# Fitting a nanobody to a tail assembly protein

The target is a tail assembly protein, or possibly one domain of it. Its site is a mostly helical surface, edged by loops, that mixes polar and hydrophobic side chains.

Target sequence: MKASEIIRTEKNSYRFKIKYSTLCDLREMGVDLMSEKGSKELQNDPTKFRLVFWKGLEAGEMRKFEKEEAFDIFDEVMEEVGPEEFAQIIPKALAIKTKPSKN

Starting nanobody: EVQLVESGGGVVQPGRSLRLSCAASGFSVSFGTMHWVRQAPGKGLEWIGNIKSTGSTDYNPSLKSLVTISRDDSTNTLYLQMNSLRAEDTAIYYCARDNFFVSLFDPNPDFEFYWGKGTLVTVSS

Predicted starting complex, target first:
Amino acid sequence: MKASEIIRTEKNSYRFKIKYSTLCDLREMGVDLMSEKGSKELQNDPTKFRLVFWKGLEAGEMRKFEKEEAFDIFDEVMEEVGPEEFAQIIPKALAIKTKPSKN
Amino acid sequence: EVQLVESGGGVVQPGRSLRLSCAASGFSVSFGTMHWVRQAPGKGLEWIGNIKSTGSTDYNPSLKSLVTISRDDSTNTLYLQMNSLRAEDTAIYYCARDNFFVSLFDPNPDFEFYWGKGTLVTVSS
């Protein structure tokens, strides 16, 4: 598995990672990052987006987080970084290689 | 279901101001980036500006002094304030939602935004 990605806010740094167990945990919670539909739905569903953040934070920080703690961190990241920038981390964590645009 | 409905267009005299609204459903206007775009008769699309989830805005330099984009999370509504309107501002005005997620199965996602139907603004004396 790849090394953790780093999410930086003004006050903090958080590690984020997606392991196979992370994918399994998310699937059991109704979030399927391995299907096209499941992945595309994240941009419109902050509840599912937040679950990805929570479980990725646990994997990256290598510890469990209580729901309220993880969600407070999510709020911090969304307010300072935004879902647009955080979403760019997800393909990196999934080891997706994006092709450069020729246009 | 994502839906965007623009309103507030109409006939307005030169020199006046106008505020357009974009009512959103199926997502929160503060979750992701929203854009305003216009199309004058017989011309291509012209980007006006955006507002990011953080509240940060960016504008077409040619329009920056004339427009302001804002939103109201409690009504899930995006706004475009336009000032000192001129005949050349006559156009159909659209709001649009940016597609910001890249997935394992679509590393180059469709760049197709969700679009409203538009609202016509006519600046005429």

Every structure and every effect on binding here is computed rather than measured. Numbering runs sequentially along each chain, without an antibody scheme. Each variant is compared with the parent sequence, the best design up to that point.

## CDR3 and CDR1 against the target helices

Is F27->V/F100->Y a predicted gain or loss for binding? In CDR1, F27 rests on target N44. In CDR3, F100 lies against target Q43, P83, E84 and A87, its backbone hydrogen-bonding to Q43 and Q88.

Prediction: Seemingly a loss. The variant cannot be placed reliably on the target. Valine may be too short, or tyrosine's hydroxyl may lack room.

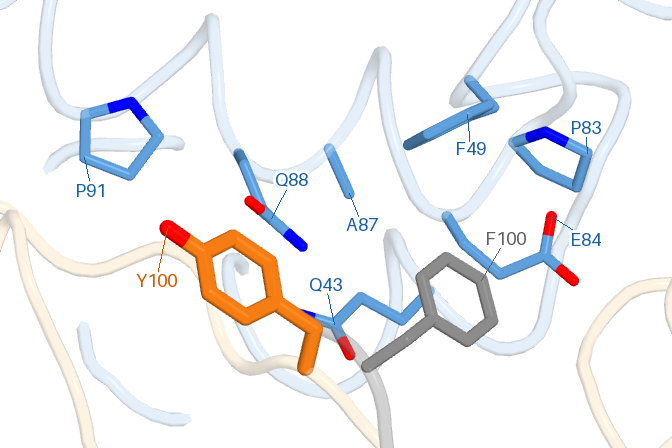
F100->Y near target Q43, F49, P83 and E84, with the old side chain gray, the new one orange and target residues blue. The close-ups each come from a single predicted structure, whose polar contacts are dashed; a bond that most other predictions lack is treated as absent in the text.

What happens to modelled binding when the binder carries D98->E/F101->I? In CDR3, D98 grazes target Q43, while F101 meets target S39, L42 and I90.

Prediction: Binding probably improves, and both substitutions are carried forward. E98 has no lasting contact, but I101 nestles against target L42, Q43, F49 and A87, adding a backbone hydrogen bond to Q43. Binder L104 also gains target P91. The compact isoleucine may seat better than a ring, though E98 could contribute.

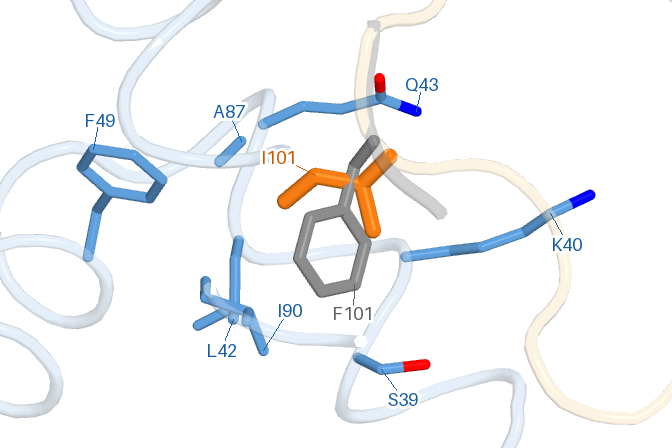
F101->I among target S39, L42, Q43, F49 and A87.

Does N99->T/F100->H make this a better binder, as modelled? Both CDR3 residues hydrogen-bond to target Q43 and lean on it, and F100 also covers target F49, P83, E84 and A87.

Prediction: No, a far worse one. No dependable pose emerges. Histidine may be too polar for this largely hydrophobic patch, and threonine may not replace asparagine's amide.

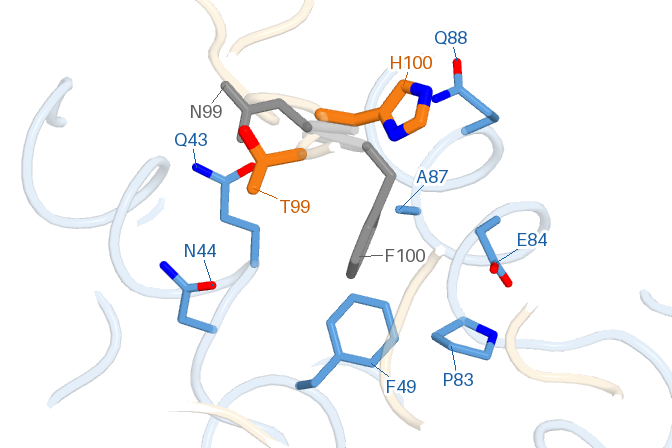
N99->T/F100->H beside target Q43, F49, P83 and A87.

Is N108->G/P109->Q predicted to bind less or more avidly than the parent sequence? Neither CDR3 residue keeps contact with the target.

Prediction: About equally avidly, so the parent sequence stays. G108 and Q109 also remain off the interface, suggesting that this stretch tolerates some added flexibility.

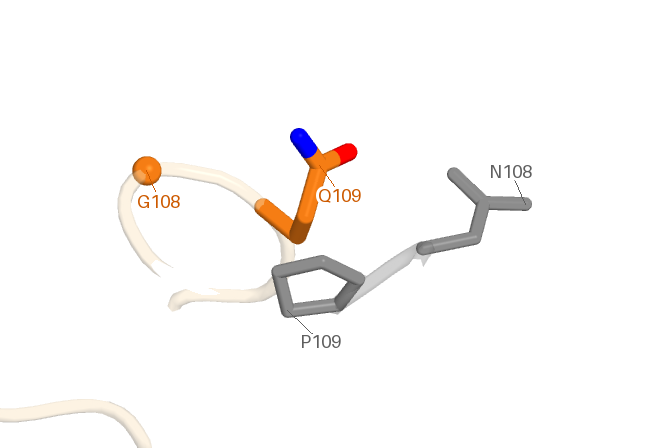
N108->G/P109->Q, with the old binder laid onto the new pose and no target residue near enough to draw.

Is F31->P/S103->L expected to increase affinity? F31 in CDR1 sits among target Q43, P46, F49 and P83, and S103 in CDR3 touches target E36.

Prediction: No; a large decrease is expected. The variant finds no convincing position. Proline removes a well-surrounded ring and constrains the backbone, while leucine may suit the acidic neighbor poorly.

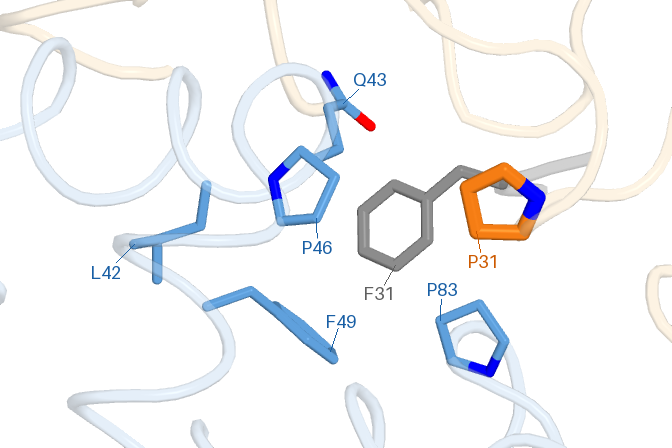
F31->P, laid onto the earlier design's pose, near target Q43, P46, F49 and P83.

Is G32->M/R97->N a computed gain or loss for binding? G32 in CDR1 brushes target P83 and E84. R97, at the base of CDR3, hydrogen-bonds to target N44 and the Q43 backbone.

Prediction: Seemingly a heavy loss. Its placement is uncertain. Asparagine probably lacks arginine's reach, and methionine may crowd a space that suits glycine.

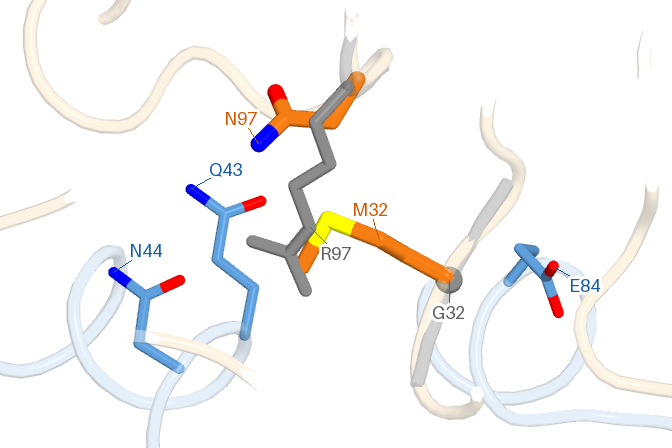
G32->M/R97->N, laid onto the earlier design's pose, near target Q43, N44 and E84.

What happens to predicted binding with F31->Q/R97->E? Binder F31 contacts target Q43, P46, F49 and P83, and binder R97 donates hydrogen bonds to target Q43 and N44.

Prediction: Binding probably deteriorates sharply. There is no trustworthy pose to inspect. Glutamine gives up the hydrophobic ring and glutamate cannot donate those bonds, so either could be responsible.

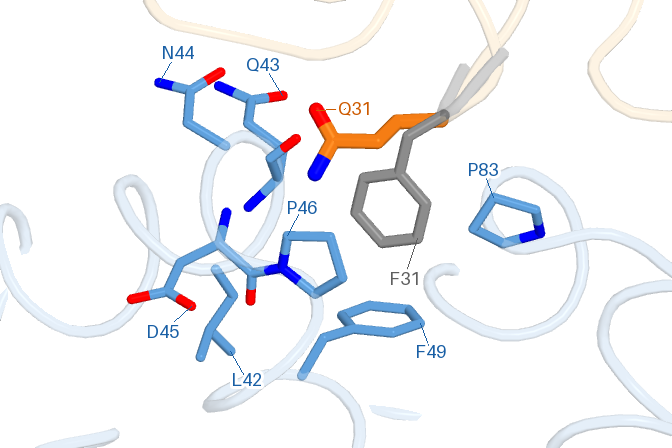
F31->Q, laid onto the earlier design's pose, beside target P46, F49 and P83.

Does S30->G/D110->P make a better binder, as computed? S30 in CDR1 and D110 in CDR3 have no persistent target contacts.

Prediction: Yes, it does, and both substitutions join the parent sequence. Neither new residue engages the target. Binder N99 even loses its hydrogen bond to target Q43, and binder F105 leaves target S35 and E36. The contacts do not explain the gain; glycine and proline may favor useful loop shapes.

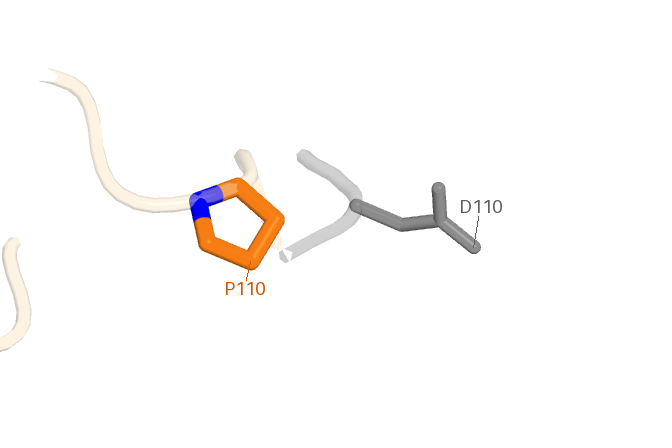
D110->P, with no target residue close enough to draw.

## Around target Q43 and K40

Is F100->T/I101->L predicted to bind less or more avidly than the parent sequence? Binder F100 spans target Q43, F49, P83, E84 and A87, while I101 now leans on target K40.

Prediction: Far less avidly. T100 hydrogen-bonds to target Q43 through both backbone and side chain, but the ring's packing is gone. L101 meets target L42, Q43 and A87, while binder F31 and N99 slip off Q43. An extra polar bond seemingly cannot replace broad aromatic contact, though leucine may share the blame.

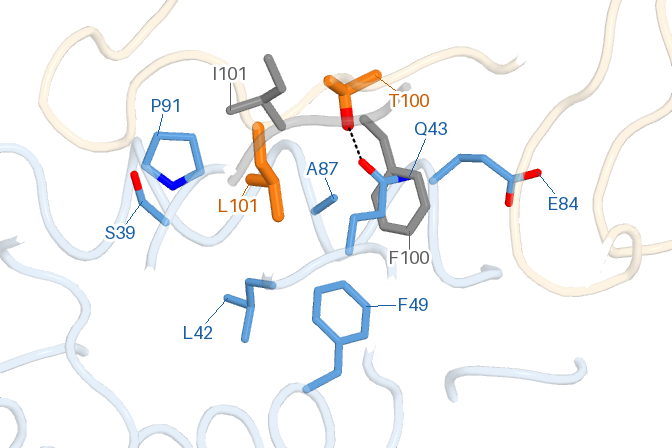
F100->T/I101->L among target L42, Q43, F49 and A87.

Is R97->Q/N99->A expected to increase affinity? Binder R97 hydrogen-bonds to target N44 and the Q43 backbone, and N99 lies against that same glutamine.

Prediction: No; a steep decrease is expected. Q97 keeps only the bond to target N44, A99 scarcely reaches target Q43, and binder F100 loses its backbone bond there. Together, the shorter side chains appear to loosen the hold on Q43.

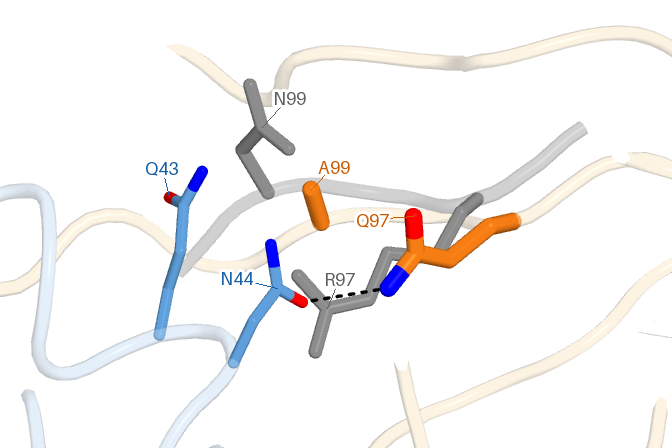
R97->Q/N99->A beside target Q43 and N44.

Is E98->D/I101->F, which restores two starting residues, a predicted gain or loss? Binder E98 has no stable target partner, and I101 rests on target K40.

Prediction: Seemingly a loss. F101 lies on target S39 and K40 with a backbone bond to Q43, while binder N99 loses its packing there. The E98 and I101 pair is again preferred, perhaps because the bulkier ring displaces neighboring parts of the loop.

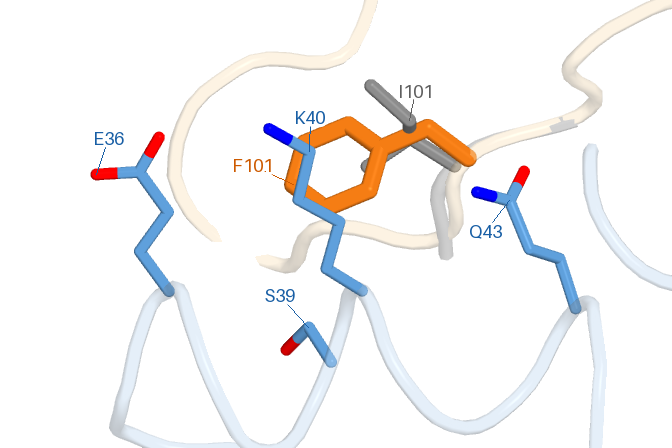
I101->F near target E36, S39, K40 and Q43.

What happens to modelled binding with N99->R/P107->G? In CDR3, N99 touches target Q43 and P107 touches target P91.

Prediction: Binding probably deteriorates. R99 forms a salt bridge with target E36, hydrogen-bonds to S39 and lies along Q43 and the likewise positive K40. G107 loses contact, though binder I101 and L104 gain some. Charge repulsion or the loss of proline's packing and rigidity may outweigh the additions.

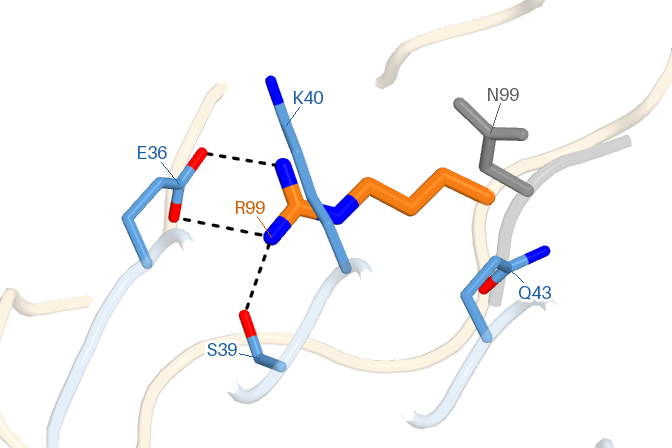
N99->R among target E36, S39, K40 and Q43.

Does F31->L/S103->T make a better binder, as modelled? Binder F31 fits against target Q43, P46, F49 and P83, while S103 now just brushes target P91.

Prediction: No, a much worse one. No reliable binding arrangement appears. Hydrophobicity alone may not suffice at binder position 31, where a broad, flat ring seems preferred, although threonine's effect cannot be separated.

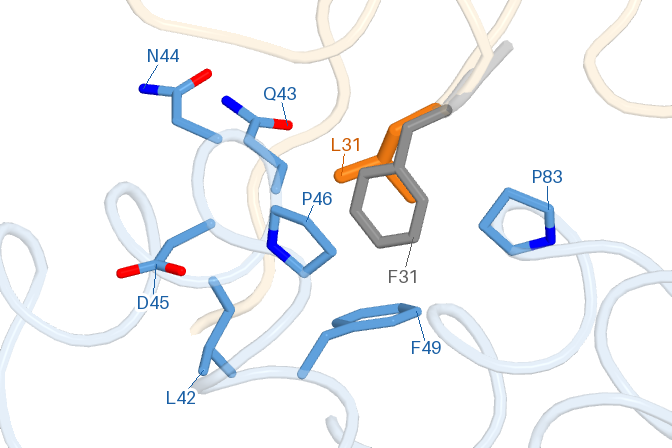
F31->L near target Q43, P46, F49 and P83.

## CDR2 and the flanks of the site

Is K52->H/I101->T predicted to bind less or more avidly than the parent sequence? K52 in CDR2 grazes target E84, and I101 in CDR3 contacts target K40.

Prediction: Less avidly. H52 still only grazes target E84, and T101 makes glancing contact with target A87. Threonine may offer too little hydrophobic surface, or lysine's charge may be missed near the glutamate.

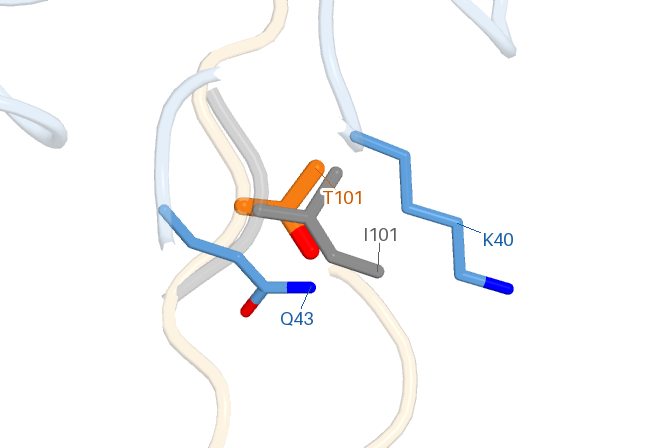
I101->T beside target K40 and Q43.

Is S53->G/L104->K expected to increase affinity? S53 in CDR2 touches target P83 and bonds to E84 through both backbone and hydroxyl. L104 in CDR3 lies against target L33 and L94.

Prediction: No; a large decrease is expected. G53 retains only the backbone bond and K104 moves to target M34, although binder N99 regains its bond to target Q43. Removing the hydroxyl and bringing charge to a hydrophobic patch could both be costly.

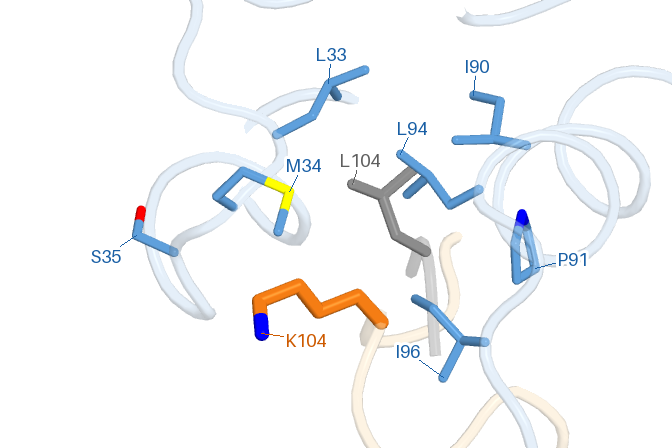
L104->K among target L33, M34, P91 and L94.

Is F27->L/T54->V a computed gain or loss for binding? Binder F27 rests on target N44, while T54 in CDR2 skims the target from M78 to G82.

Prediction: Seemingly a gain, and both substitutions are kept. L27 hardly reaches target N44, but V54 settles onto target V81. Binder F31 gains target F74, and binder Y114 bonds to target N44 as R97 loses its hydrogen bonds. Swapping threonine's hydroxyl for a methyl plausibly suits the target's valine, though L27 may also help CDR1 settle.

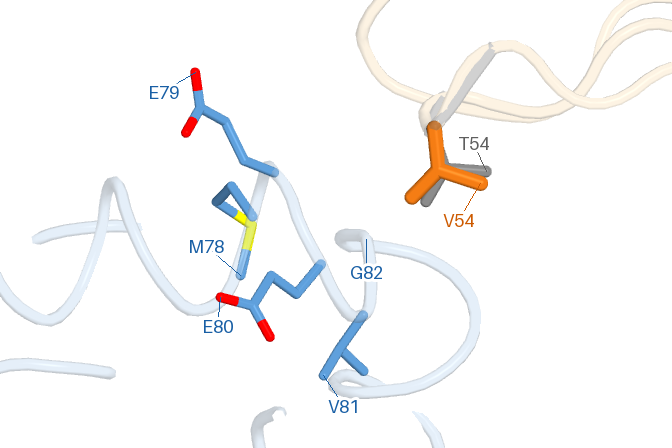
T54->V beside target M78, E79, E80, V81 and G82.

What happens to predicted binding with G32->M/I101->Y? Binder G32 lightly touches target P83 and E84. I101 now sits among target K40, L42, Q43, F49 and A87, with a backbone bond to Q43.

Prediction: Binding probably deteriorates greatly. The pose shifts, with M32 pressing on target F49, P83 and E84 and Y101 only skimming Q43 and P91. Binder R97 recovers its bonds, but S53 loses its hydroxyl bond to target E84, and F31 and F100 lose target F74 and P83, respectively. The added bulk probably pushes the loops out of place.

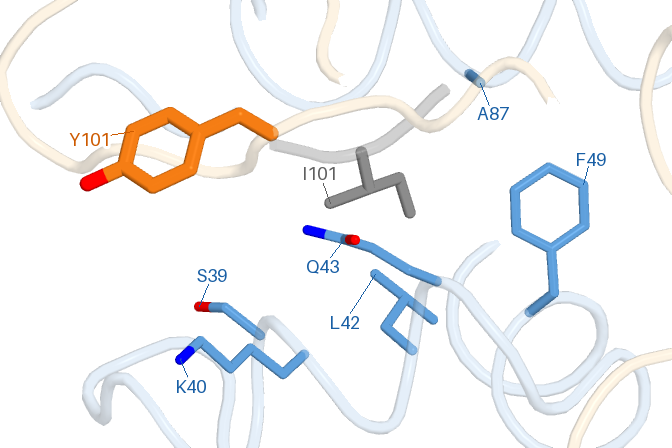
I101->Y near target K40, L42, Q43, F49 and A87.

Does R97->F/Y114->H make a better binder, as computed? At the two ends of CDR3, R97 now only grazes target Q43, and Y114 hydrogen-bonds to target N44.

Prediction: No, a far worse one. F97 remains marginal and H114 loses contact. Despite some gains elsewhere, binder T33 loses its backbone bond to target E84, and I101 leaves target A87. Histidine may be too short to replace tyrosine, or arginine may support the loop's shape.

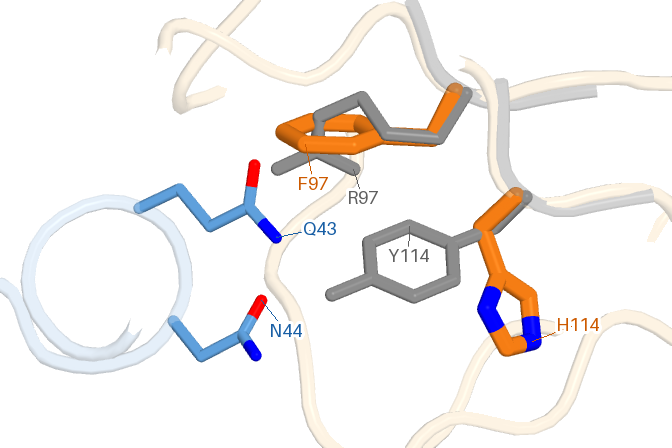
R97->F/Y114->H beside target Q43 and N44.

Is S53->N/L104->A predicted to bind less or more avidly than the parent sequence? Binder S53 bonds to target E84 and touches P83, while L104 now covers target S39, I90, P91 and L94.

Prediction: Much less avidly. N53 stays on target P83 but trades the E84 bonds for one to the M78 backbone. A104 only brushes target L33, S39 and L94, and binder F31 loses target F74. The variant probably weakens a polar anchor and a hydrophobic one together.

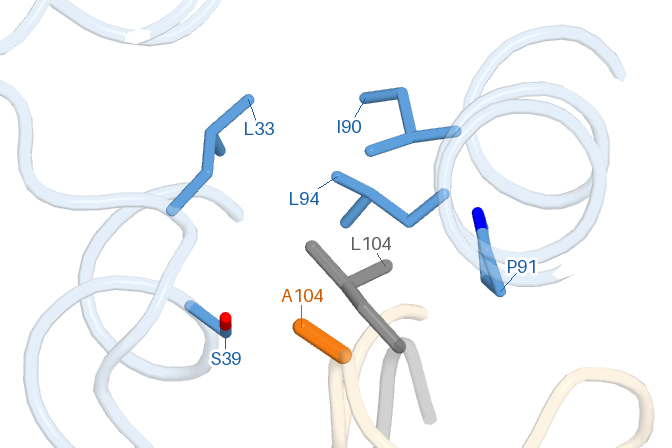
L104->A among target L33, S39, I90, P91 and L94.

## The whole interface

The best design carries F27->L/S30->G/T54->V/D98->E/F101->I/D110->P. It is predicted to bind far better than the starting nanobody, and its interface is modelled with confidence.

Final sequence: EVQLVESGGGVVQPGRSLRLSCAASGLSVGFGTMHWVRQAPGKGLEWIGNIKSVGSTDYNPSLKSLVTISRDDSTNTLYLQMNSLRAEDTAIYYCARENFIVSLFDPNPPFEFYWGKGTLVTVSS

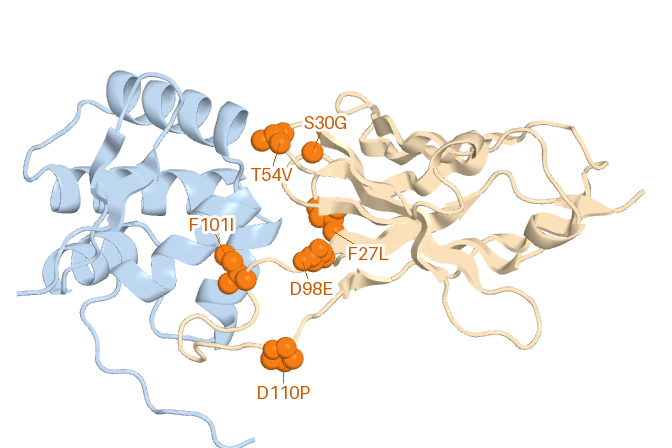
The final complex, with the target pale blue, the binder pale orange and side chains that differ from the start as orange spheres.

What does this target want from a binder? Because the substitutions come in pairs, preferences at single positions are inferences. The predictions favor phenylalanines at binder positions 31 and 100 against target F49 and P83, with a compact isoleucine at 101, accompanied by E98. They favor hydrophobic support on both flanks: binder V54 on target V81, and binder L104 on target I90, P91 and L94.

The favored polar contacts are small hydroxyl side chains, binder T33 and S53, holding target E84, and the backbone of binder F100 and I101 holding target Q43, with N99 alongside. Binder Y114 bonds to target N44, and binder E112 forms a salt bridge with target K40. Keeping binder R97 is also favored, as is the G30 and P110 pair, although their final contacts do not show why.

The predictions argue against bulk at binder position 32, replacing either central phenylalanine, an aromatic or polar residue at 101, a charged or tiny one at 104, and positive charge beside target K40.